The target is a phosphopantetheine attachment site from Roseobacteraceae, possibly one domain of a larger protein. Its binding site combines helical surface with neighbouring loops, and the binder is a 124-residue nanobody.

Target sequence: MADTAQLAEKILEFLRDEIDDEDVALDAQTALFSDGLIDSFAMAGLIEFLEEETGKTIAQSDVVLENFDSIEKIVAFLSQD

Starting nanobody: QVQLVESGGGLVQAGGSLRLSCAASRRLSDYFDMAWFRQAPGKEREFVAKIMWVFGITTYGDSVKGRFTISRDKGKNTVYLQMDSLKPEDTAVYYCAALEYIRIGGRRVEKSYWGQGTQVTVSS

Predicted complex (target, then binder):
Amino acid sequence: MADTAQLAEKILEFLRDEIDDEDVALDAQTALFSDGLIDSFAMAGLIEFLEEETGKTIAQSDVVLENFDSIEKIVAFLSQD
Amino acid sequence: QVQLVESGGGLVQAGGSLRLSCAASRRLSDYFDMAWFRQAPGKEREFVAKIMWVFGITTYGDSVKGRFTISRDKGKNTVYLQMDSLKPEDTAVYYCAALEYIRIGGRRVEKSYWGQGTQVTVSS
């Protein structure tokens, strides 16, 4: 349904706004939470953003690092049928 | 309204260990941090350790890094602080805090809840 490259780019823009630090290198493989780049405040916003962009509901049981610790993982998780 | 109840404080000899517990009176949201702070008489409150509730990711103050370990049990709404290699300088009242992040009117607001504290005394 959604173009994965477009979704990845939108997530990247959202995260750059949240981090507000030009010195942070951020790409699709960057560890977001395990390296401390994204806090609980940003996490709550990210979930809301993802649900709005995809129209999907994200179950709390799916909110795990395997699914969310990089843009690549988030896109893979949200692209499942 | 969340009540946080600390326990596990006491008197211990230098080099010893203590384990603090902090139980929340009800389940909080999944998007919050639990933290320990401490305050010695005449000093400012000092950050000790924090755990991101949803993922279990931990952060430590420089003075306790390598000696203290924060952990949590989601099923019991409880956070723990394992304190090893204790020093007289660790003597303080230890406070548990919950730091919940919410949106009000499109703005992010931090809401904090604090326990009443538990005394830790490390004798030389």

Every structure and outcome here is computed from modelled complexes, not measured. Numbering runs sequentially along each chain, not by an antibody scheme. Each candidate makes its swaps in the baseline, the best nanobody so far.

Candidate 1 combines Asp33Asn in CDR1 with Tyr101Leu in CDR3. Asp33 hydrogen-bonds to target Ser40, and Tyr101 rests against target Ser40 and Phe41. Would it bind better or worse than the baseline?

Prediction: Worse. No reliable pose emerges, so contacts cannot explain the loss. The baseline stays.

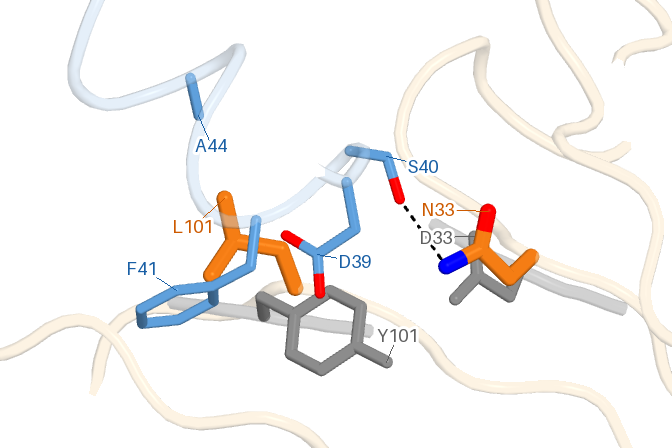
Tyr101Leu and Asp33Asn near target Asp39, Ser40, Phe41 and Ala44, with old side chains gray, new ones orange and target residues blue. In every panel, a dashed line is a polar contact in that particular model; the description keeps to bonds found in a majority of the models.

Candidate 2 pairs Asp33Asn with Met52His in CDR2, where methionine lies against target Phe33 and Ser40. Does affinity rise?

Prediction: No, it falls sharply, and the pose is again uncertain. Both candidates remove Asp33's charge, but either accompanying swap could also be responsible. Neither swap is kept.

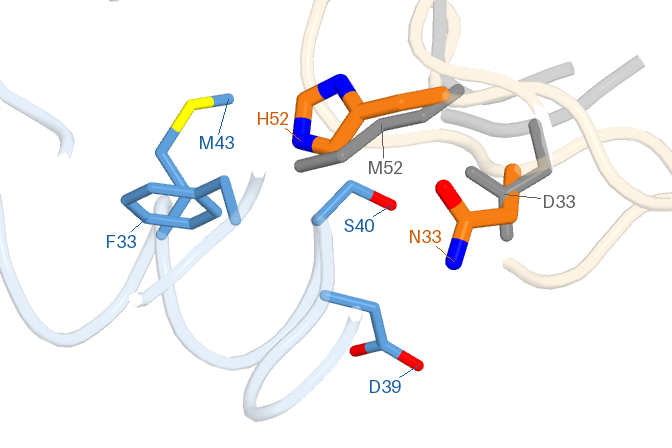
Met52His and Asp33Asn near target Phe33, Asp39, Ser40 and Met43.

Candidate 3 makes Asp30Phe and Phe32Ile in CDR1. Asp30 touches target Gln60, while Phe32 only grazes target Ser40. Is binding up, down or flat?

Prediction: Up. Phe30 reaches target Val63 as well as Gln60, and Ile32's backbone hydrogen-bonds to target Ser40. Added nonpolar contact and a better-seated loop may both contribute. Both swaps enter the baseline.

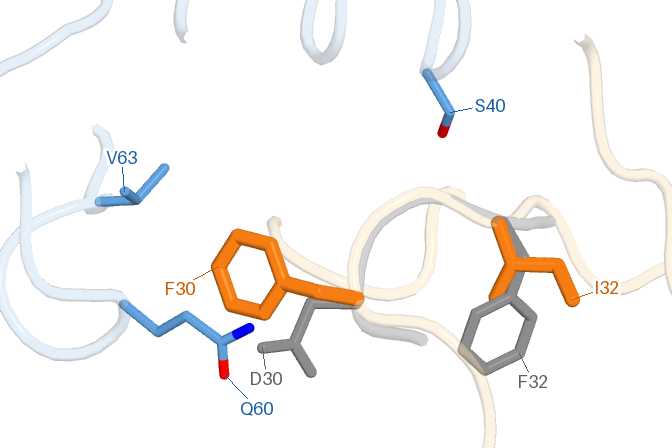
Asp30Phe and Phe32Ile near target Ser40, Gln60 and Val63.

Candidate 4 joins Asp33Ile to Phe55Leu in CDR2. Asp33 bonds to target Ser40, and Phe55 nestles among target Phe33, Met43, Val63, Val64 and Leu65. Is binding stronger or weaker?

Prediction: Much weaker, with no dependable pose. Isoleucine's side chain cannot hydrogen-bond, and leucine may underfill the hydrophobic patch. The baseline stands.

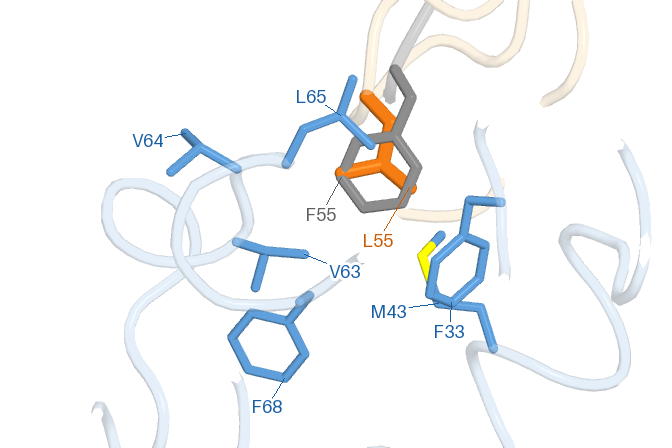
Phe55Leu near target Phe33, Met43, Val63, Val64, Leu65 and Phe68.

Candidate 5 repeats Phe55Leu at that patch, with Asp33Gln at the Ser40 contact. Is this a gain in affinity?

Prediction: No, a large loss, again without a trustworthy pose. A polar residue at position 33 does not rescue the pair, though the two swaps' effects remain inseparable. Both are dropped.

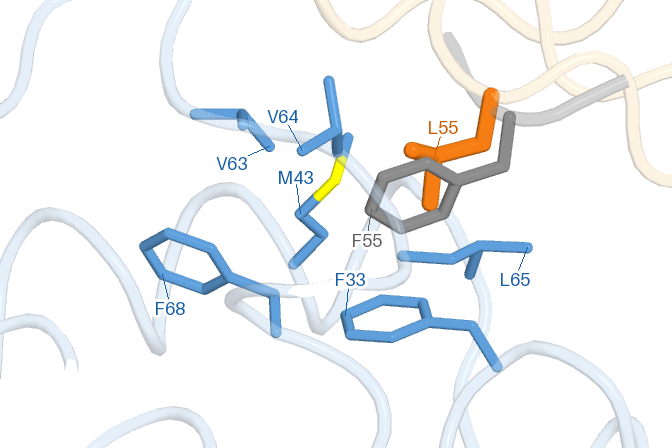
Phe55Leu beside target Phe33, Met43, Val63, Val64, Leu65 and Phe68.

Candidate 6 makes Tyr101Pro and Glu110Gln in CDR3. Tyr101 now contacts target Phe41, and Glu110 has no stable partner. Does binding go up, go down or stay flat?

Prediction: Up. Pro101 meets target Phe41 and Ala44, and Gln110 also settles against Phe41. Proline may stiffen the loop in a useful shape, while glutamine removes a negative charge near an acidic target. Both are carried forward.

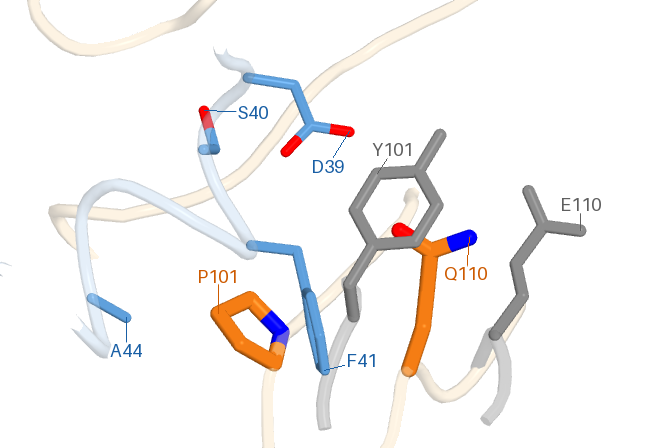
Tyr101Pro and Glu110Gln near target Asp39, Ser40, Phe41 and Ala44.

Candidate 7 combines Asp33Glu with Pro101Tyr. Asp33 bonds to target Ser40 near the like-charged target Asp39, and Pro101 touches target Phe41 and Ala44. Would it bind better or worse?

Prediction: Worse. Glu33 still bonds to Ser40, now to its backbone too, but Tyr101 trades Ala44 for Ser40, and Ile32 loses its backbone bond. The larger side chains may displace the loops. The baseline holds.

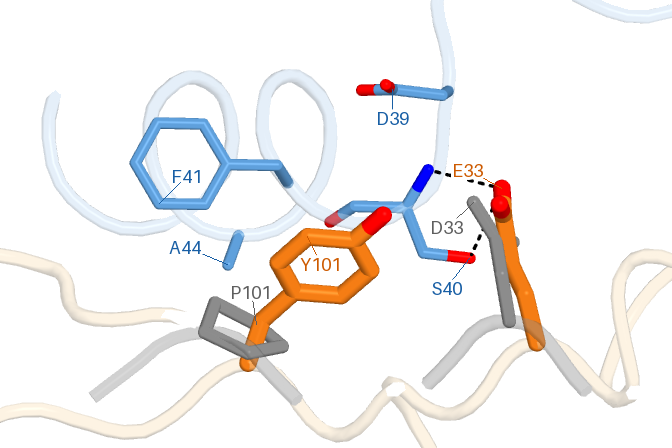
Asp33Glu and Pro101Tyr near target Asp39, Ser40, Phe41 and Ala44.

Candidate 8 makes Tyr31Gln in CDR1 and Phe55Ile. Tyr31 covers target Met43, Ala44 and Ile47, and Phe55 occupies its hydrophobic patch. Does affinity improve?

Prediction: No, it drops steeply. Gln31 retains only Ala44, and Ile55 loses target Val63 and Val64. Neighbours gain some contacts, but Phe30 leaves Val63 and Ile32's backbone bond disappears. The smaller side chains probably cannot match the rings' coverage, and both are discarded.

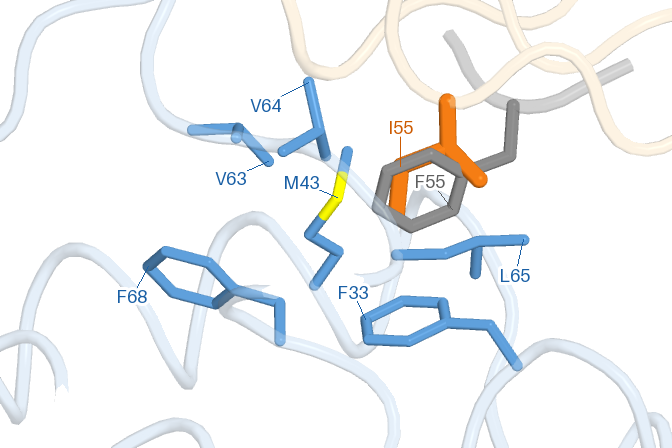
Phe55Ile near target Phe33, Met43, Val63, Val64, Leu65 and Phe68.

Candidate 9 makes Arg103Asn and Arg108Pro in CDR3. Arg103 forms a salt bridge with target Glu48. Arg108 forms one with target Glu18, bonds to target Phe41's backbone, and lies against Phe41 and Gly45. Is binding up, down or flat?

Prediction: Down. Asn103 hydrogen-bonds to Glu48, but Pro108 keeps only nonpolar contact with Phe41. The lost salt bridges are a plausible cause, though they need not matter equally. The arginines stay.

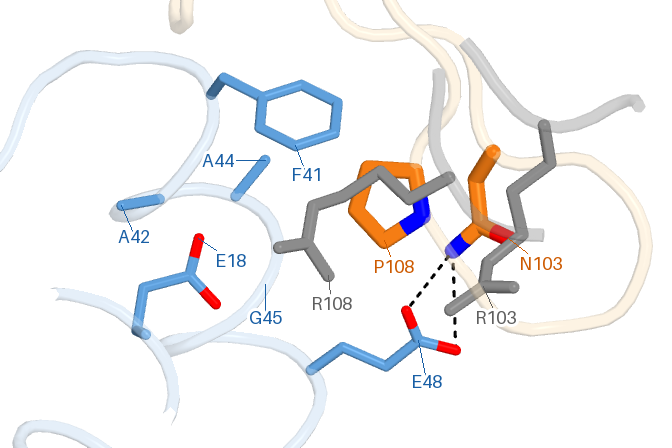
Arg108Pro and Arg103Asn near target Glu18, Phe41, Ala42, Ala44, Gly45 and Glu48.

Candidate 10 pairs Asp33His, at the contact with target Ser40, with Pro101Gln, against target Phe41 and Ala44. Would it bind better or worse than the baseline?

Prediction: Far worse. The model finds no convincing pose, leaving the cause unresolved. Neither swap is adopted.

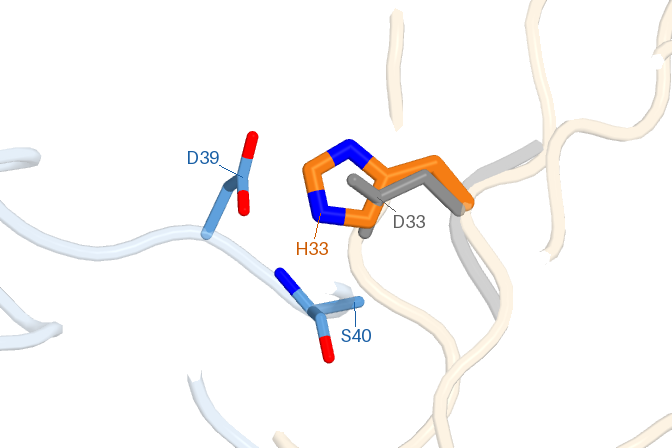
Asp33His near target Asp39 and Ser40.

Candidate 11 makes Pro101Leu and Arg108Gln. Pro101 touches target Phe41 and Ala44, while Arg108 links target Glu18 and Phe41. Is affinity gained?

Prediction: No, it is greatly reduced. Leu101 keeps proline's partners. Gln108 touches Phe41 and bonds to target Glu48, but loses the Glu18 bridge, the backbone bond and the Gly45 contact. Those losses, a looser loop, or both could be responsible. The baseline remains.

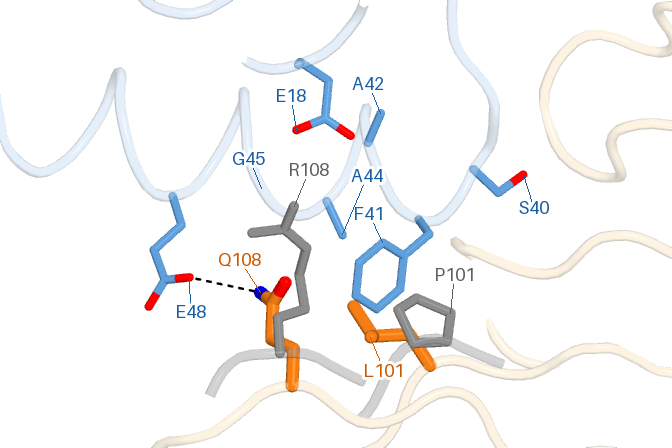
Arg108Gln and Pro101Leu near target Glu18, Ser40, Phe41, Ala42, Ala44, Gly45 and Glu48.

Candidate 12 combines Phe30Leu with Arg103Asp. Phe30 contacts target Gln60 and Val63, and Arg103 pairs with target Glu48. Is binding up, down or flat?

Prediction: Flat. Leu30 keeps both partners, while Asp103 has no lasting contact. The Glu48 bridge therefore looks dispensable, which suggests that position 108 mattered more in candidate 9. The baseline is unchanged.

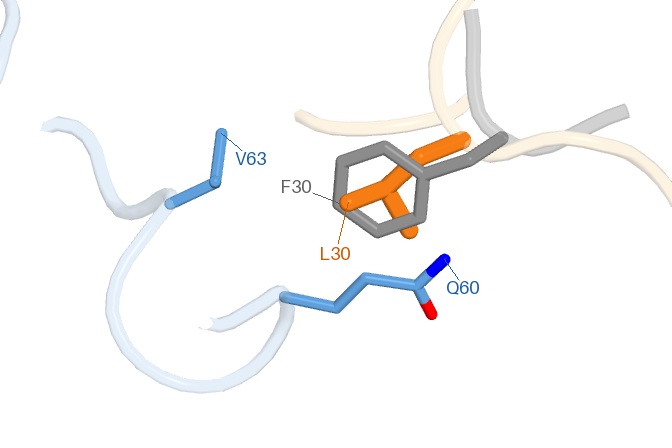
Phe30Leu near target Gln60 and Val63.

Candidate 13 makes Ile57Thr and Thr58Ala in CDR2. Ile57 rests on target Phe33 and Ser34, while Thr58 makes no steady contact. Would it bind better or worse?

Prediction: Better. Thr57 preserves the packing and adds a hydrogen bond to target Phe33's backbone. That bond is the likelier explanation, since Ala58 stays clear of the target, but neither swap is tested alone. Both join the baseline.

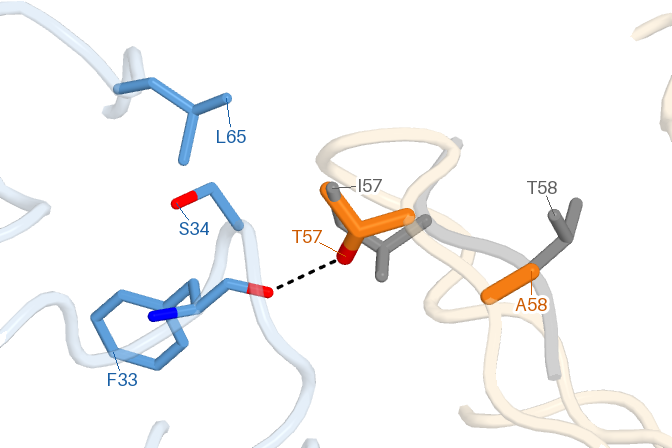
Ile57Thr and Thr58Ala near target Phe33, Ser34 and Leu65.

Candidate 14 makes Lys111Ser and Ser112Asp in CDR3, where neither residue consistently touches the target. Does affinity increase?

Prediction: No, it stays about the same. The new residues also lie outside the interface, which probably explains why the charge shift is tolerated. They are not retained.

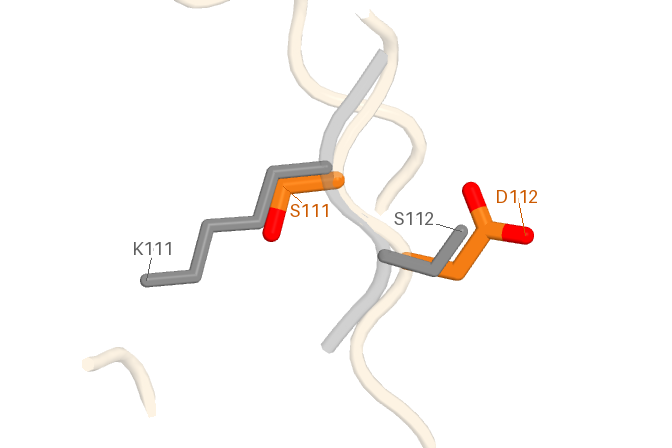
Lys111Ser and Ser112Asp, with no target residue close enough to draw.

Candidate 15 combines Pro101Leu with Gln110Glu. Both existing residues touch target Phe41, and Pro101 also touches Ala44. Is binding up, down or flat?

Prediction: Sharply down. Both replacements still meet Phe41, but Leu101 loses Ala44 and Tyr31 loses target Ile47, although Phe30 and Val54 gain target Met43. Lost loop rigidity and the restored negative charge may each cost something. The baseline stays.

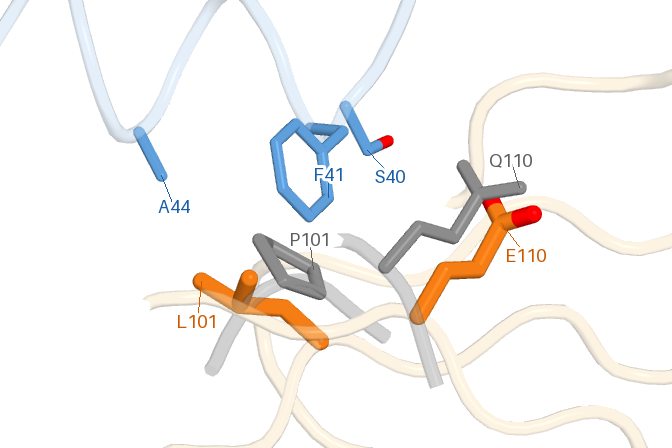
Pro101Leu and Gln110Glu near target Ser40, Phe41 and Ala44.

Candidate 16 makes Tyr31Asp and Asp33Glu. Tyr31 spans target Met43, Ala44 and Ile47, and Asp33 bonds to target Ser40's side chain and backbone. Would it bind better or worse?

Prediction: Far worse. Asp31 merely brushes the surface, and Glu33 loses the Ser40 bonds while remaining near target Asp39. Phe30 and Val54 pick up nonpolar contacts, evidently too little to offset putting a charge where the ring lay. Both swaps are dropped.

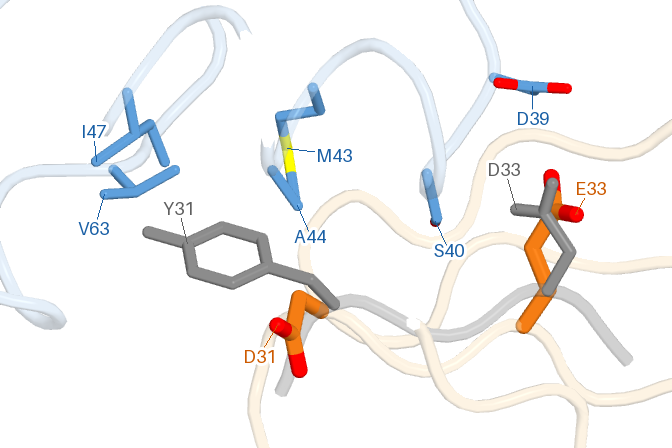
Tyr31Asp and Asp33Glu near target Asp39, Ser40, Met43, Ala44, Ile47 and Val63.

The best design is candidate 13, carrying Asp30Phe, Phe32Ile, Ile57Thr, Thr58Ala, Tyr101Pro and Glu110Gln. It is predicted to bind far better than the starting nanobody, with a confidently modelled interface.

Final nanobody: QVQLVESGGGLVQAGGSLRLSCAASRRLSFYIDMAWFRQAPGKEREFVAKIMWVFGTATYGDSVKGRFTISRDKGKNTVYLQMDSLKPEDTAVYYCAALEPIRIGGRRVQKSYWGQGTQVTVSS

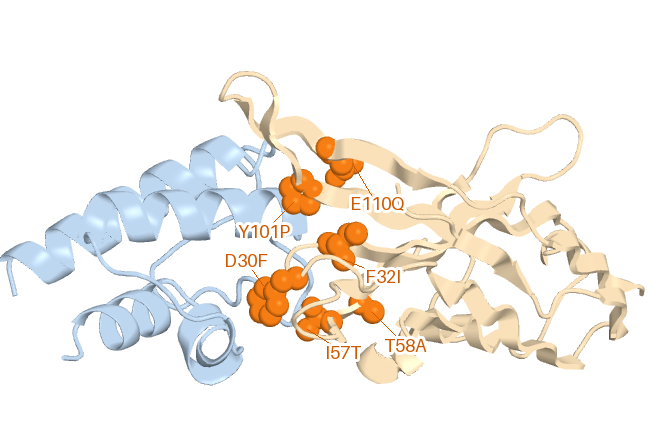
The whole final complex, with the target pale blue, the binder pale orange and side chains that differ from the start as orange spheres.

The predictions favor broad nonpolar coverage of this target: binder Phe55 in the patch around target Phe33, Met43 and Leu65, Tyr31 across target Met43, Ala44 and Ile47, and phenylalanine or leucine at position 30 beside target Val63. Around target Phe41, they favor compact, rigid Pro101 together with neutral Gln110.

The favored polar contacts are binder Asp33 and the Ile32 backbone with target Ser40, Thr57 with target Phe33's backbone, and Arg108 with target Glu18. Binder Lys50 also pairs with target Asp39, though it is never varied. Positions 103, 111 and 112 appear tolerant.

The predictions argue against shrinking the rings at binder positions 31 and 55, or replacing Asp33, Pro101 or Arg108. Because every swap comes with a partner, each of these preferences is an inference from pairs.